Fitting a helical binder to a Megamonas tail fiber domain

A sheet of hydrophobic and aromatic side chains poses a problem of fit: a binder has to cover it closely enough to exclude water without crowding it. Here that surface belongs to the gp53-like C-terminal domain of a putative tail fiber protein from Megamonas, and the binder is a helical miniprotein of 73 residues. Every structure is modelled, and every verdict on binding comes from a computed assessment of the interface, not a measurement.

Target: MVCYRLLISLGNSKLNEIKYNKYGYYCEFPNGLLIQWGRGKCYEYQRYPIPFTTAVSPVVSGGGKGASMVDIGSFSANGFSAHLSDGYGQHDSFYWIAIGY

Starting binder: DRDLEQMARAIAEAAIAVANGEIKSPRKAARQLARRLKKDGEDAEQLERFFERALKILAKMKKDGLFPWPFNQ

Backbone model:
């Protein structure tokens, strides 16, 4: 779609918005929105790169048909924990996106 | 990680699109993002669901008026 394609092209105009540290990537938008993302592992507490103002639950990959789903166990302004829904782990790493402020 | 960096850019671009009112369908946008990142036969449906969930959160935040939208301050 034309609007979508043009937006992807425009996304490189303010490249210094994306920062990172050992916990992942984050982008602070001028309007106050904070988006953070990274890679996590089940049964390990995942810290957000920087704290949110309030508790935020992430969206995670790794759920799906034919495999154990990644479930969020707990979340806060500082991070979250996740686990496999059936307790067995061959697909225990995942991508996550946390959107908040 | 190359895949993580590509995902980071895709998410930032999608957030700007939501901010500017340019995304009419989170599902369509998520499909485009998943296809942009899928190069080796990865399960595009799983990536699409992942991005769609993120885009729906952004759209709801805009609808609820949590921030000034678009980024024109």
């Amino acid at each position: 779609m034309v609007c979508y394609r043009l937006l992807i092209s425009l996304g490189n105009s303010k490249l210094n918005e994306i920062k990172y540290n050992k916990y992942g990537y984050y982008c602070e938008f001028p309007n106050g929105l904070l988006i953070q993302w990274g890679r996590g592992k089940c049964y390990e507490y995942q810290r957000y790169p920087i704290p949110f103002t309030t508790a935020v639950s992430p969206v995670v990959s790794g759920g799906g048909k034919g495999a154990s789903m990644v479930d969020i166990g707990s979340f806060s302004a500082n991070g979250f924990s996740a686990h496999l829904s059936d307790g067995y782990g061959q697909h225990d790493s995942f991508y996550w996106i946390a959107i908040g402020y | 990680d190359r895949d993580l960096e590509q995902m980071a850019r895709a998410i930032a671009e999608a957030a700007i699109a939501v901010a500017n009112g340019e995304i009419k369908s989170p599902r369509k946008a998520a499909r485009q993002l998943a296809r942009r990142l899928k190069k080796d036969g990865e399960d595009a449906e799983q990536l699409e669901r992942f991005f769609e969930r993120a885009l729906k959160i952004l759209a709801k935040m805009k609808k609820d008026g949590l921030f000034p939208w678009p980024f024109n301050q």

The binder presents its first and third helices and its C-terminal loop to the target. Each design is compared with the parent, meaning the best sequence so far.

The first design changes glutamate 13 to arginine and methionine 61 to leucine. Glu13, in the first helix, grazes target Leu7, while Met61, in the third, rests against target Ile99 and Gly100. Binding after these changes is predicted to be weaker. The pose shifts, Arg13 finds no steady partner, and Leu61 only brushes target Leu33 and Ile99. Leucine may lack methionine's reach, but either change could be responsible.

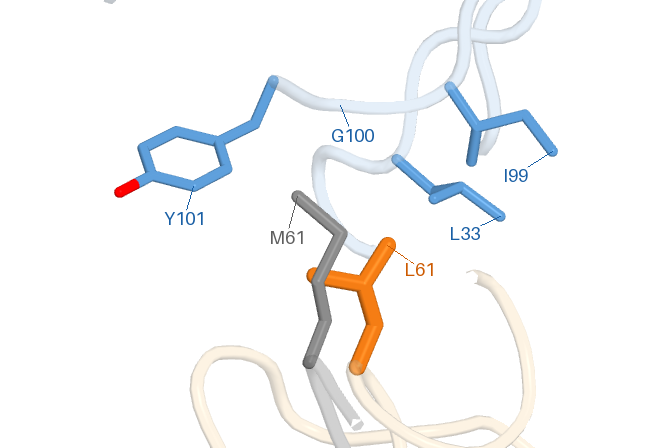
Methionine 61 to leucine near target Leu33, Ile99, Gly100 and Tyr101, with the old side chain gray, the new one orange and target residues blue. The close-ups each come from a single predicted structure, whose polar contacts are dashed; the text follows the consensus of the predictions, so the two can differ.

Next is glutamate 45 to arginine, at a third-helix position that lightly touches target Lys65. Should the binder carry this change, its predicted affinity will fall sharply. The complex cannot be modelled with confidence. Putting a positive charge near a lysine may be the trouble, though no reliable structure supports that.

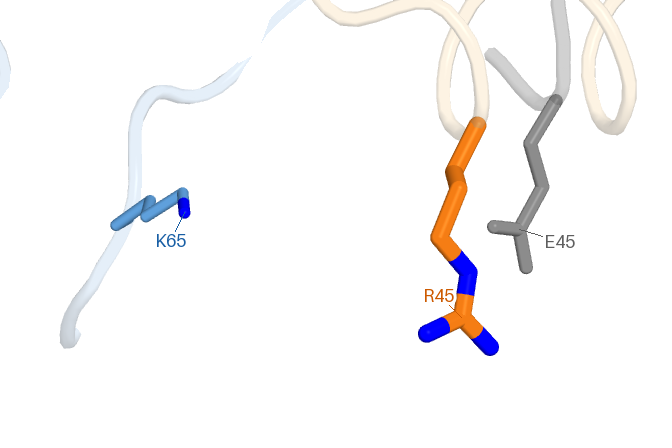
Glutamate 45 to arginine beside target Lys65.

Methionine 7 to tyrosine comes with phenylalanine 67 to methionine. Met7, in the first helix, lies against target Tyr95, and Phe67, in the terminal loop, covers target Asn31, Gly32, Leu33 and Tyr101. In the model, this variant seems to bind less strongly than the parent. Tyr7 still meets Tyr95, but Met67 keeps only Leu33, and binder Met61 leaves target Ile99. Thinner packing may contribute, though the two changes cannot be separated.

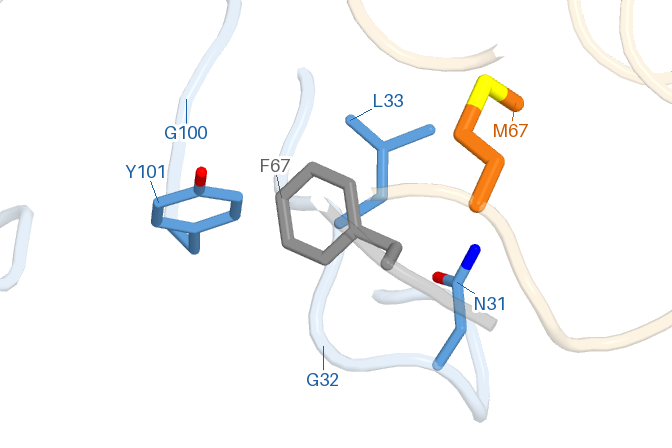
Phenylalanine 67 to methionine among target Asn31, Gly32, Leu33 and Tyr101.

Glutamate 22 to histidine alters a loop residue with no lasting target contact. If this change is made, predicted binding is likely to be poorer. His22 has no stable partner either, so the contacts do not explain the result.

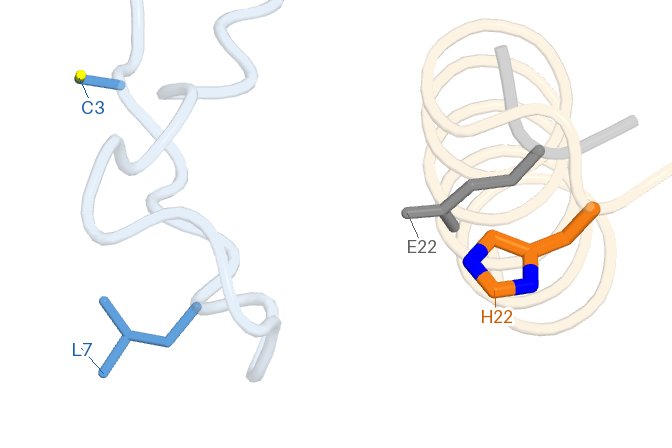
Glutamate 22 to histidine, with target Cys3 and Leu7.

Alanine 8 to glycine removes a first-helix methyl group that presses against target Tyr25 and Trp37. Here's my read of the prediction: probably a large gain in affinity. Gly8 just skims target Ile18 and Trp37, and binder Arg2 now reaches target Tyr95. Glycine usually costs helix stability, so I infer that the extra room matters more, letting the helix settle over the aromatic rings. This design becomes the parent.

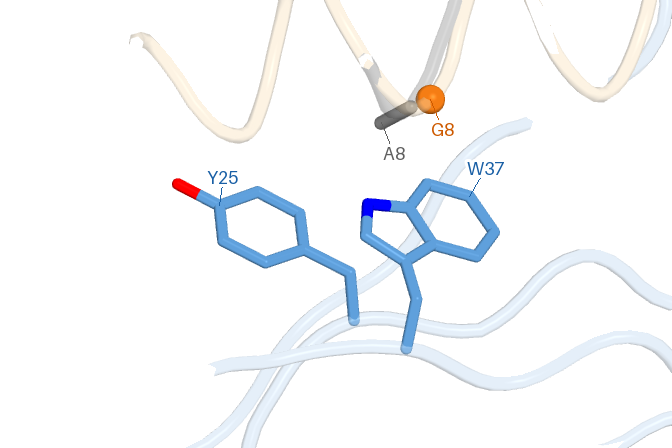
Alanine 8 to glycine facing target Tyr25 and Trp37.

Glutamate 42 to alanine shortens a loop residue at the edge of target Tyr95. Binding after the change is computed to be weaker. Ala42 has no steady contact, and the pose moves. Binder Asp1 and Asp3 gain hydrogen bonds, but Arg2 loses target Tyr95 and Ala54 loses target Ile97. The glutamate may help hold the binder's orientation.

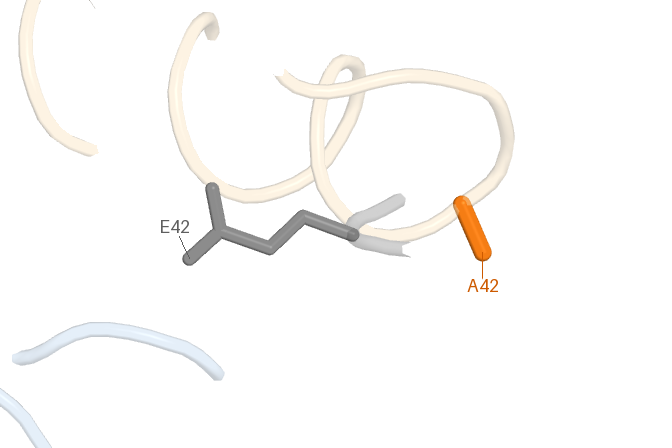
Glutamate 42 to alanine, with the old binder laid onto the new pose and no target residue close enough to draw.

Alanine 12 to isoleucine enlarges a first-helix residue that scarcely reaches target Phe29. Should the binder carry it, affinity is expected to rise. In a shifted pose, Ile12 nestles against target Cys27, Phe29 and Trp37, and binder Leu58 gains target Ile35. Filling this hydrophobic hollow apparently outweighs a lost salt bridge between binder Asp1 and target Arg39. The isoleucine is carried forward.

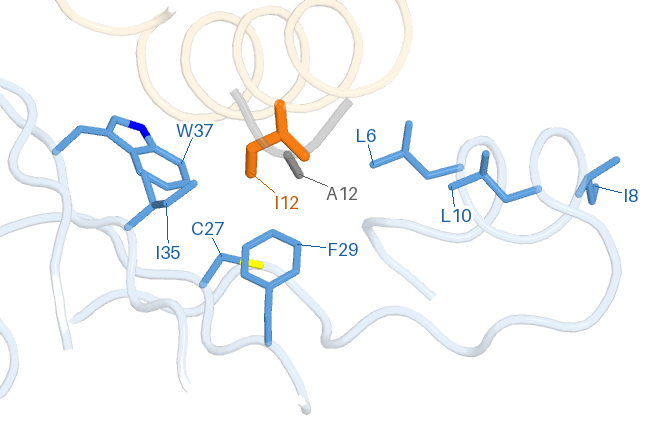
Alanine 12 to isoleucine, with target residues including Cys27, Phe29, Ile35 and Trp37.

Leucine 47 to methionine is paired with phenylalanine 71 to leucine. Leu47, in the third helix, grazes target Gly63, and Phe71, in the terminal loop, has no steady contact in this parent. The variant seems, by prediction, to bind more strongly. Met47 reaches target Tyr95, Leu71 brushes target Leu6, and binder Gln46 settles against target Gly62. A flexible thioether suits an aromatic neighbor, but neither change is tested alone. Both pass into the parent.

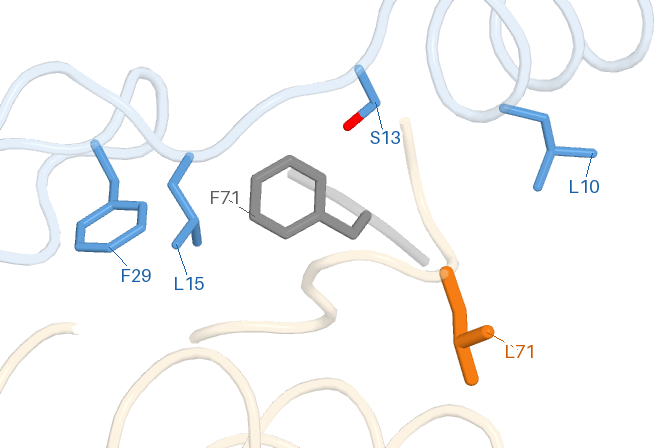
Phenylalanine 71 to leucine near target Leu10, Ser13, Leu15 and Phe29.

Glutamine 46 to lysine replaces the third-helix residue now lying against target Gly62. If it is made, modelled binding is likely to be poorer. Lys46 keeps only a glancing contact there, the pose shifts, and binder Arg2 and Glu42 both lose target Tyr95, including Glu42's hydrogen bond. A neutral amide may suit this glycine-rich loop better than a long cation.

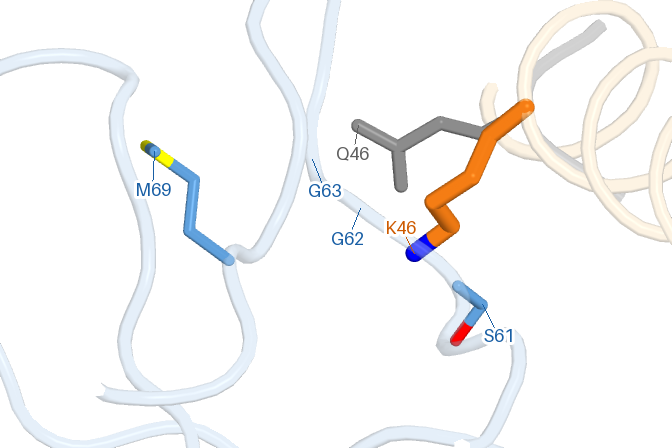
Glutamine 46 to lysine beside target Ser61, Gly62, Gly63 and Met69.

Glycine 8 to alanine restores the methyl group where the parent only skims target Trp37. My read on this one is probably a large loss in predicted affinity. Ala8 again meets target Tyr25 and Trp37, but the binder moves, Ile12 loses Trp37, and Arg2 loses target Tyr95. The methyl appears to act as a wedge: an added contact here comes at the expense of the surrounding fit.

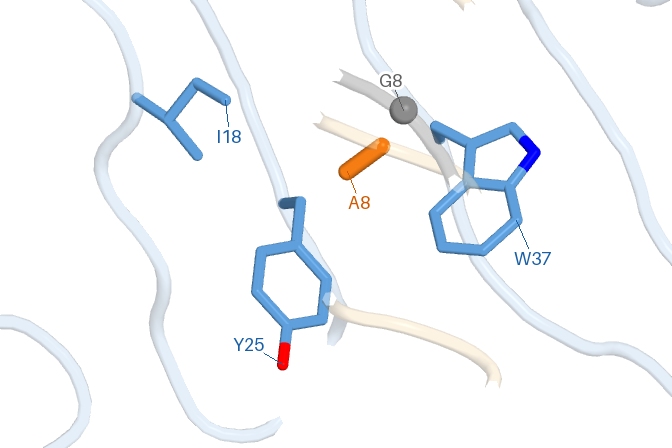
Glycine 8 to alanine facing target Ile18, Tyr25 and Trp37.

Tryptophan 69 to phenylalanine shrinks a terminal-loop ring that lies against target Leu15 and Phe29. Binding afterward is predicted to be weaker. Phe69 holds neither contact, and new salt bridges from binder Asp1 and Asp3 to target Arg39 do not compensate. The larger indole is probably needed to span the gap.

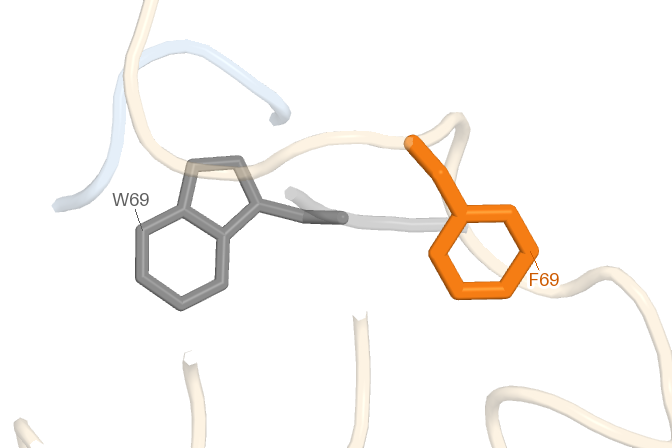
Tryptophan 69 to phenylalanine, with the old binder laid onto the new pose and no target residue near enough to show.

Alanine 54 to glutamine lengthens a third-helix residue just within reach of target Val59, Ile97 and Ile99. With this change, computed affinity falls. Gln54 sits firmly against all three, while binder Ile11 loses Ile97. The likely cost is burying a polar amide among side chains that cannot hydrogen-bond to it.

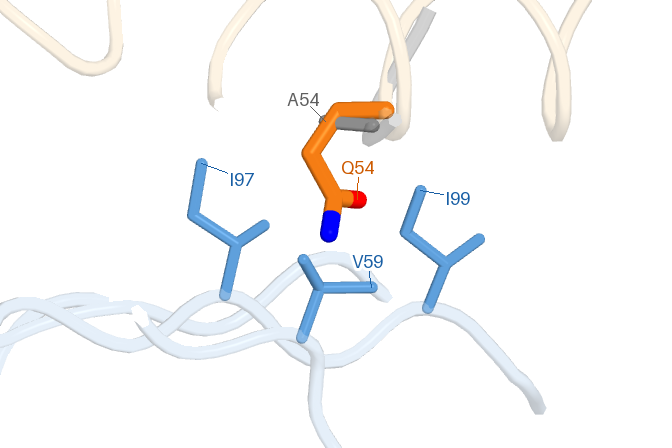
Alanine 54 to glutamine over target Val59, Ile97 and Ile99.

Phenylalanine 67 to isoleucine acts on a loop residue whose partner in this parent is target Leu33. The variant seems to bind about as strongly as the parent in the model. Ile67 contacts Leu33 and target Tyr101, and the shifted pose trades contacts elsewhere. An aromatic ring appears dispensable here, and the parent stays.

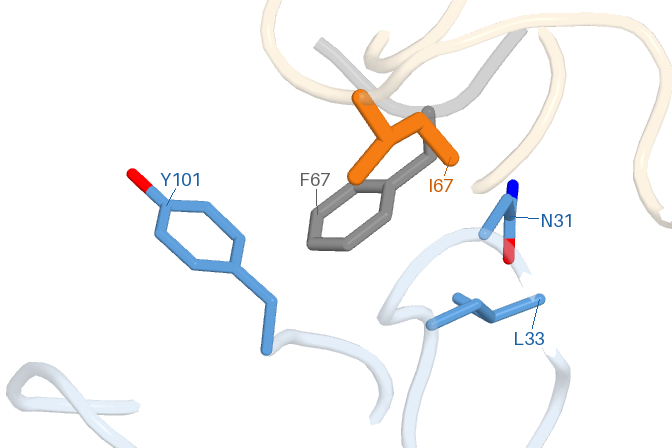
Phenylalanine 67 to isoleucine near target Asn31, Leu33 and Tyr101, with the old binder laid onto the new pose.

Glutamate 5 to aspartate shortens a first-helix residue lying against target Ile18 and Tyr25. If this is done, predicted binding is likely to be comparable. Asp5 keeps only Tyr25, while the pose shifts and binder Asp43 gains a backbone hydrogen bond to target Gly63. The Ile18 contact may be worth little, or its loss may be offset. The parent keeps its glutamate.

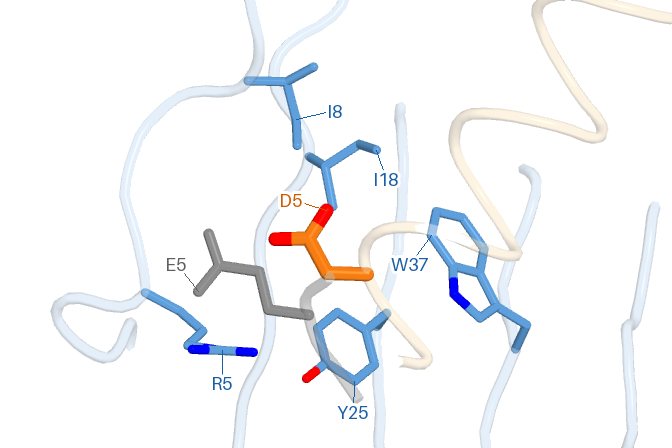
Glutamate 5 to aspartate, with target residues including Ile18, Tyr25 and Trp37.

Arginine 2 to tyrosine comes with phenylalanine 67 to leucine. These loop residues rest on target Tyr95 and Leu33, respectively. I read the prediction as probably a loss in affinity. Both contacts survive, and Tyr2 adds a hydrogen bond to Tyr95 involving the backbone, but the pose moves and binder Leu58 leaves target Ile35. Since isoleucine is tolerated at 67, I suspect the tyrosine, although neither change is isolated.

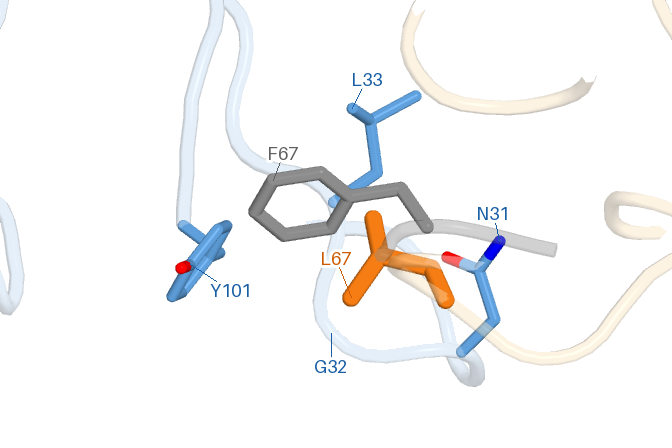
Phenylalanine 67 to leucine near target Asn31, Gly32, Leu33 and Tyr101, with the old binder laid onto the new pose.

Phenylalanine 67 to histidine puts a more polar ring where the parent meets target Leu33. Binding after this change is computed to be about the same. His67 makes only light contact with Leu33, suggesting that this packing contributes little in the current parent, which is retained.

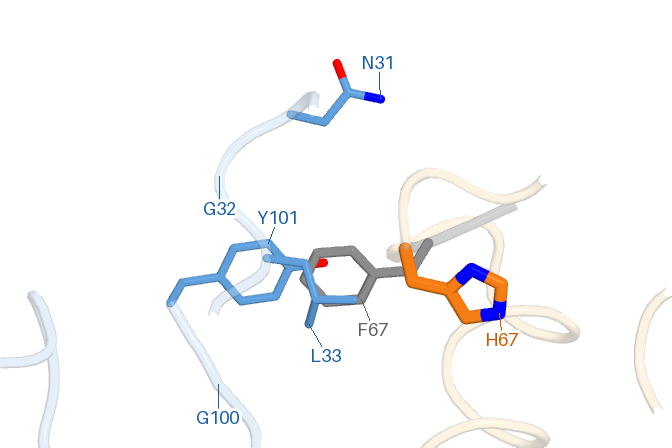
Phenylalanine 67 to histidine among target Asn31, Gly32, Leu33 and Tyr101.

Glutamate 5 to alanine removes the acid lying against target Ile18 and Tyr25. Should the binder carry it, its modelled affinity will hold steady. Ala5 still reaches Tyr25, and binder Asp43 again bonds to the backbone of target Gly63. Taken with the aspartate result, this suggests that neither length nor charge is essential here. The parent is unchanged.

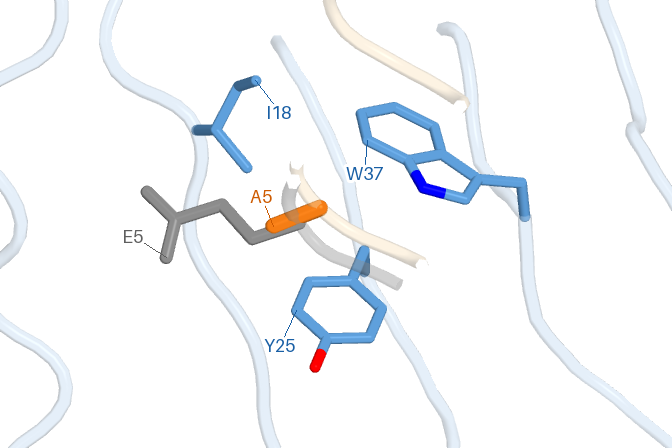
Glutamate 5 to alanine beside target Ile18, Tyr25 and Trp37.

Isoleucine 11 to glutamate introduces a charge where the first helix meets target Ile97. This variant seems to bind far less strongly in the prediction. Glu11 still contacts Ile97, but the pose shifts and binder Leu58 loses target Ile35. Stripping water from a carboxylate in hydrophobic surroundings is probably too costly.

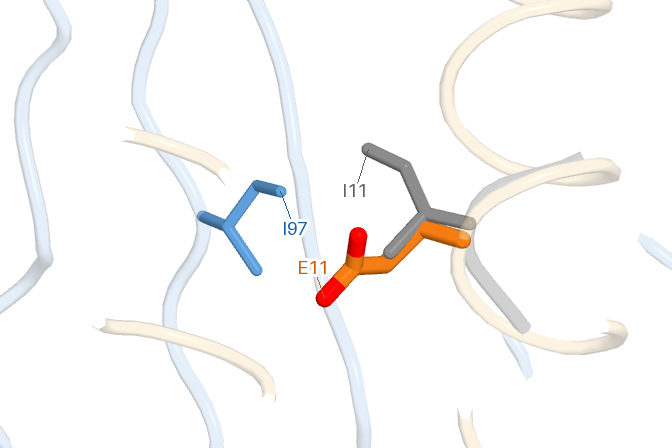
Isoleucine 11 to glutamate against target Ile97.

Methionine 7 to glutamate replaces the first-helix side chain resting on target Tyr95. If it is made, computed binding is likely to be much poorer. Glu7 finds no steady partner, the binder moves, and its Glu42 loses both packing and a hydrogen bond with Tyr95. A charged group presumably cannot supply the nonpolar cover that methionine gives this ring.

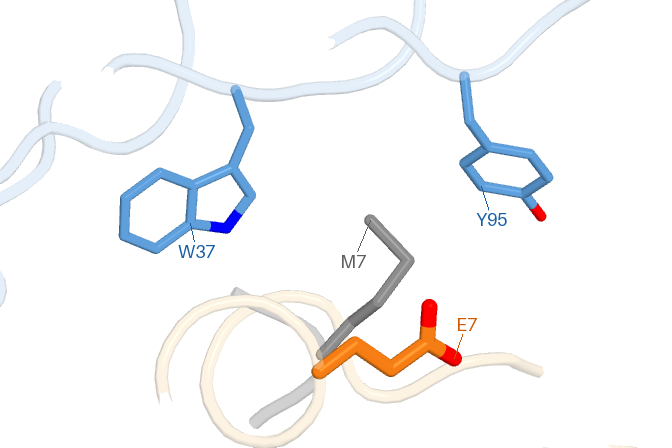
Methionine 7 to glutamate near target Trp37 and Tyr95.

The best design overall carries alanine 8 to glycine, alanine 12 to isoleucine, leucine 47 to methionine and phenylalanine 71 to leucine. Its interface is modelled with confidence, and it is predicted to bind far better than the starting binder.

Final binder: DRDLEQMGRAIIEAAIAVANGEIKSPRKAARQLARRLKKDGEDAEQMERFFERALKILAKMKKDGLFPWPLNQ

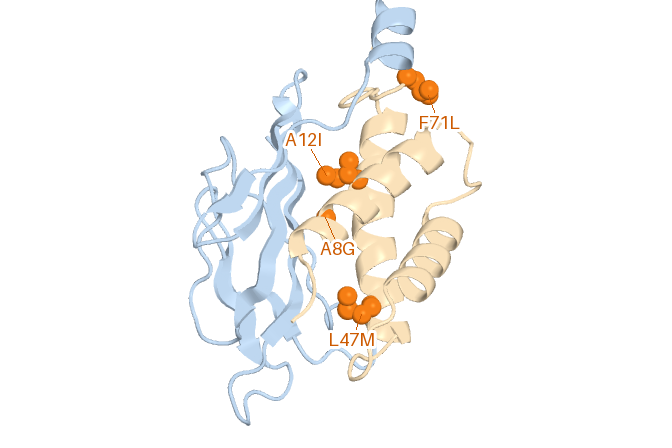
The whole final complex, with the target pale blue, the binder pale orange and side chains that differ from the start as orange spheres.

For this target, the predictions favor a closely fitted, largely nonpolar face. The first helix does best with glycine at 8 over target Trp37, isoleucine at 12 in the hollow by target Cys27 and Phe29, and isoleucine at 11 against target Ile97. Around target Tyr95 they favor binder Met7 and Glu42, with Met47 supported only as one of a pair. Binder Trp69 supplies a large ring for target Leu15 and Phe29, and Gln46 suits the glycine-rich loop. Binder Phe50, Ile57 and Leu58 also cover the sheet, though they are never varied. Positions 5 and 67 allow some freedom.

The predictions argue most strongly against acids at 7 or 11, arginine at 45 and even a methyl group at 8. They also disfavor glutamine in place of the small, nonpolar Ala54, lysine at 46 and, for no visible reason, histidine at 22. Added hydrogen bonds and salt bridges at the rim are not predicted to make up for a poorer hydrophobic fit.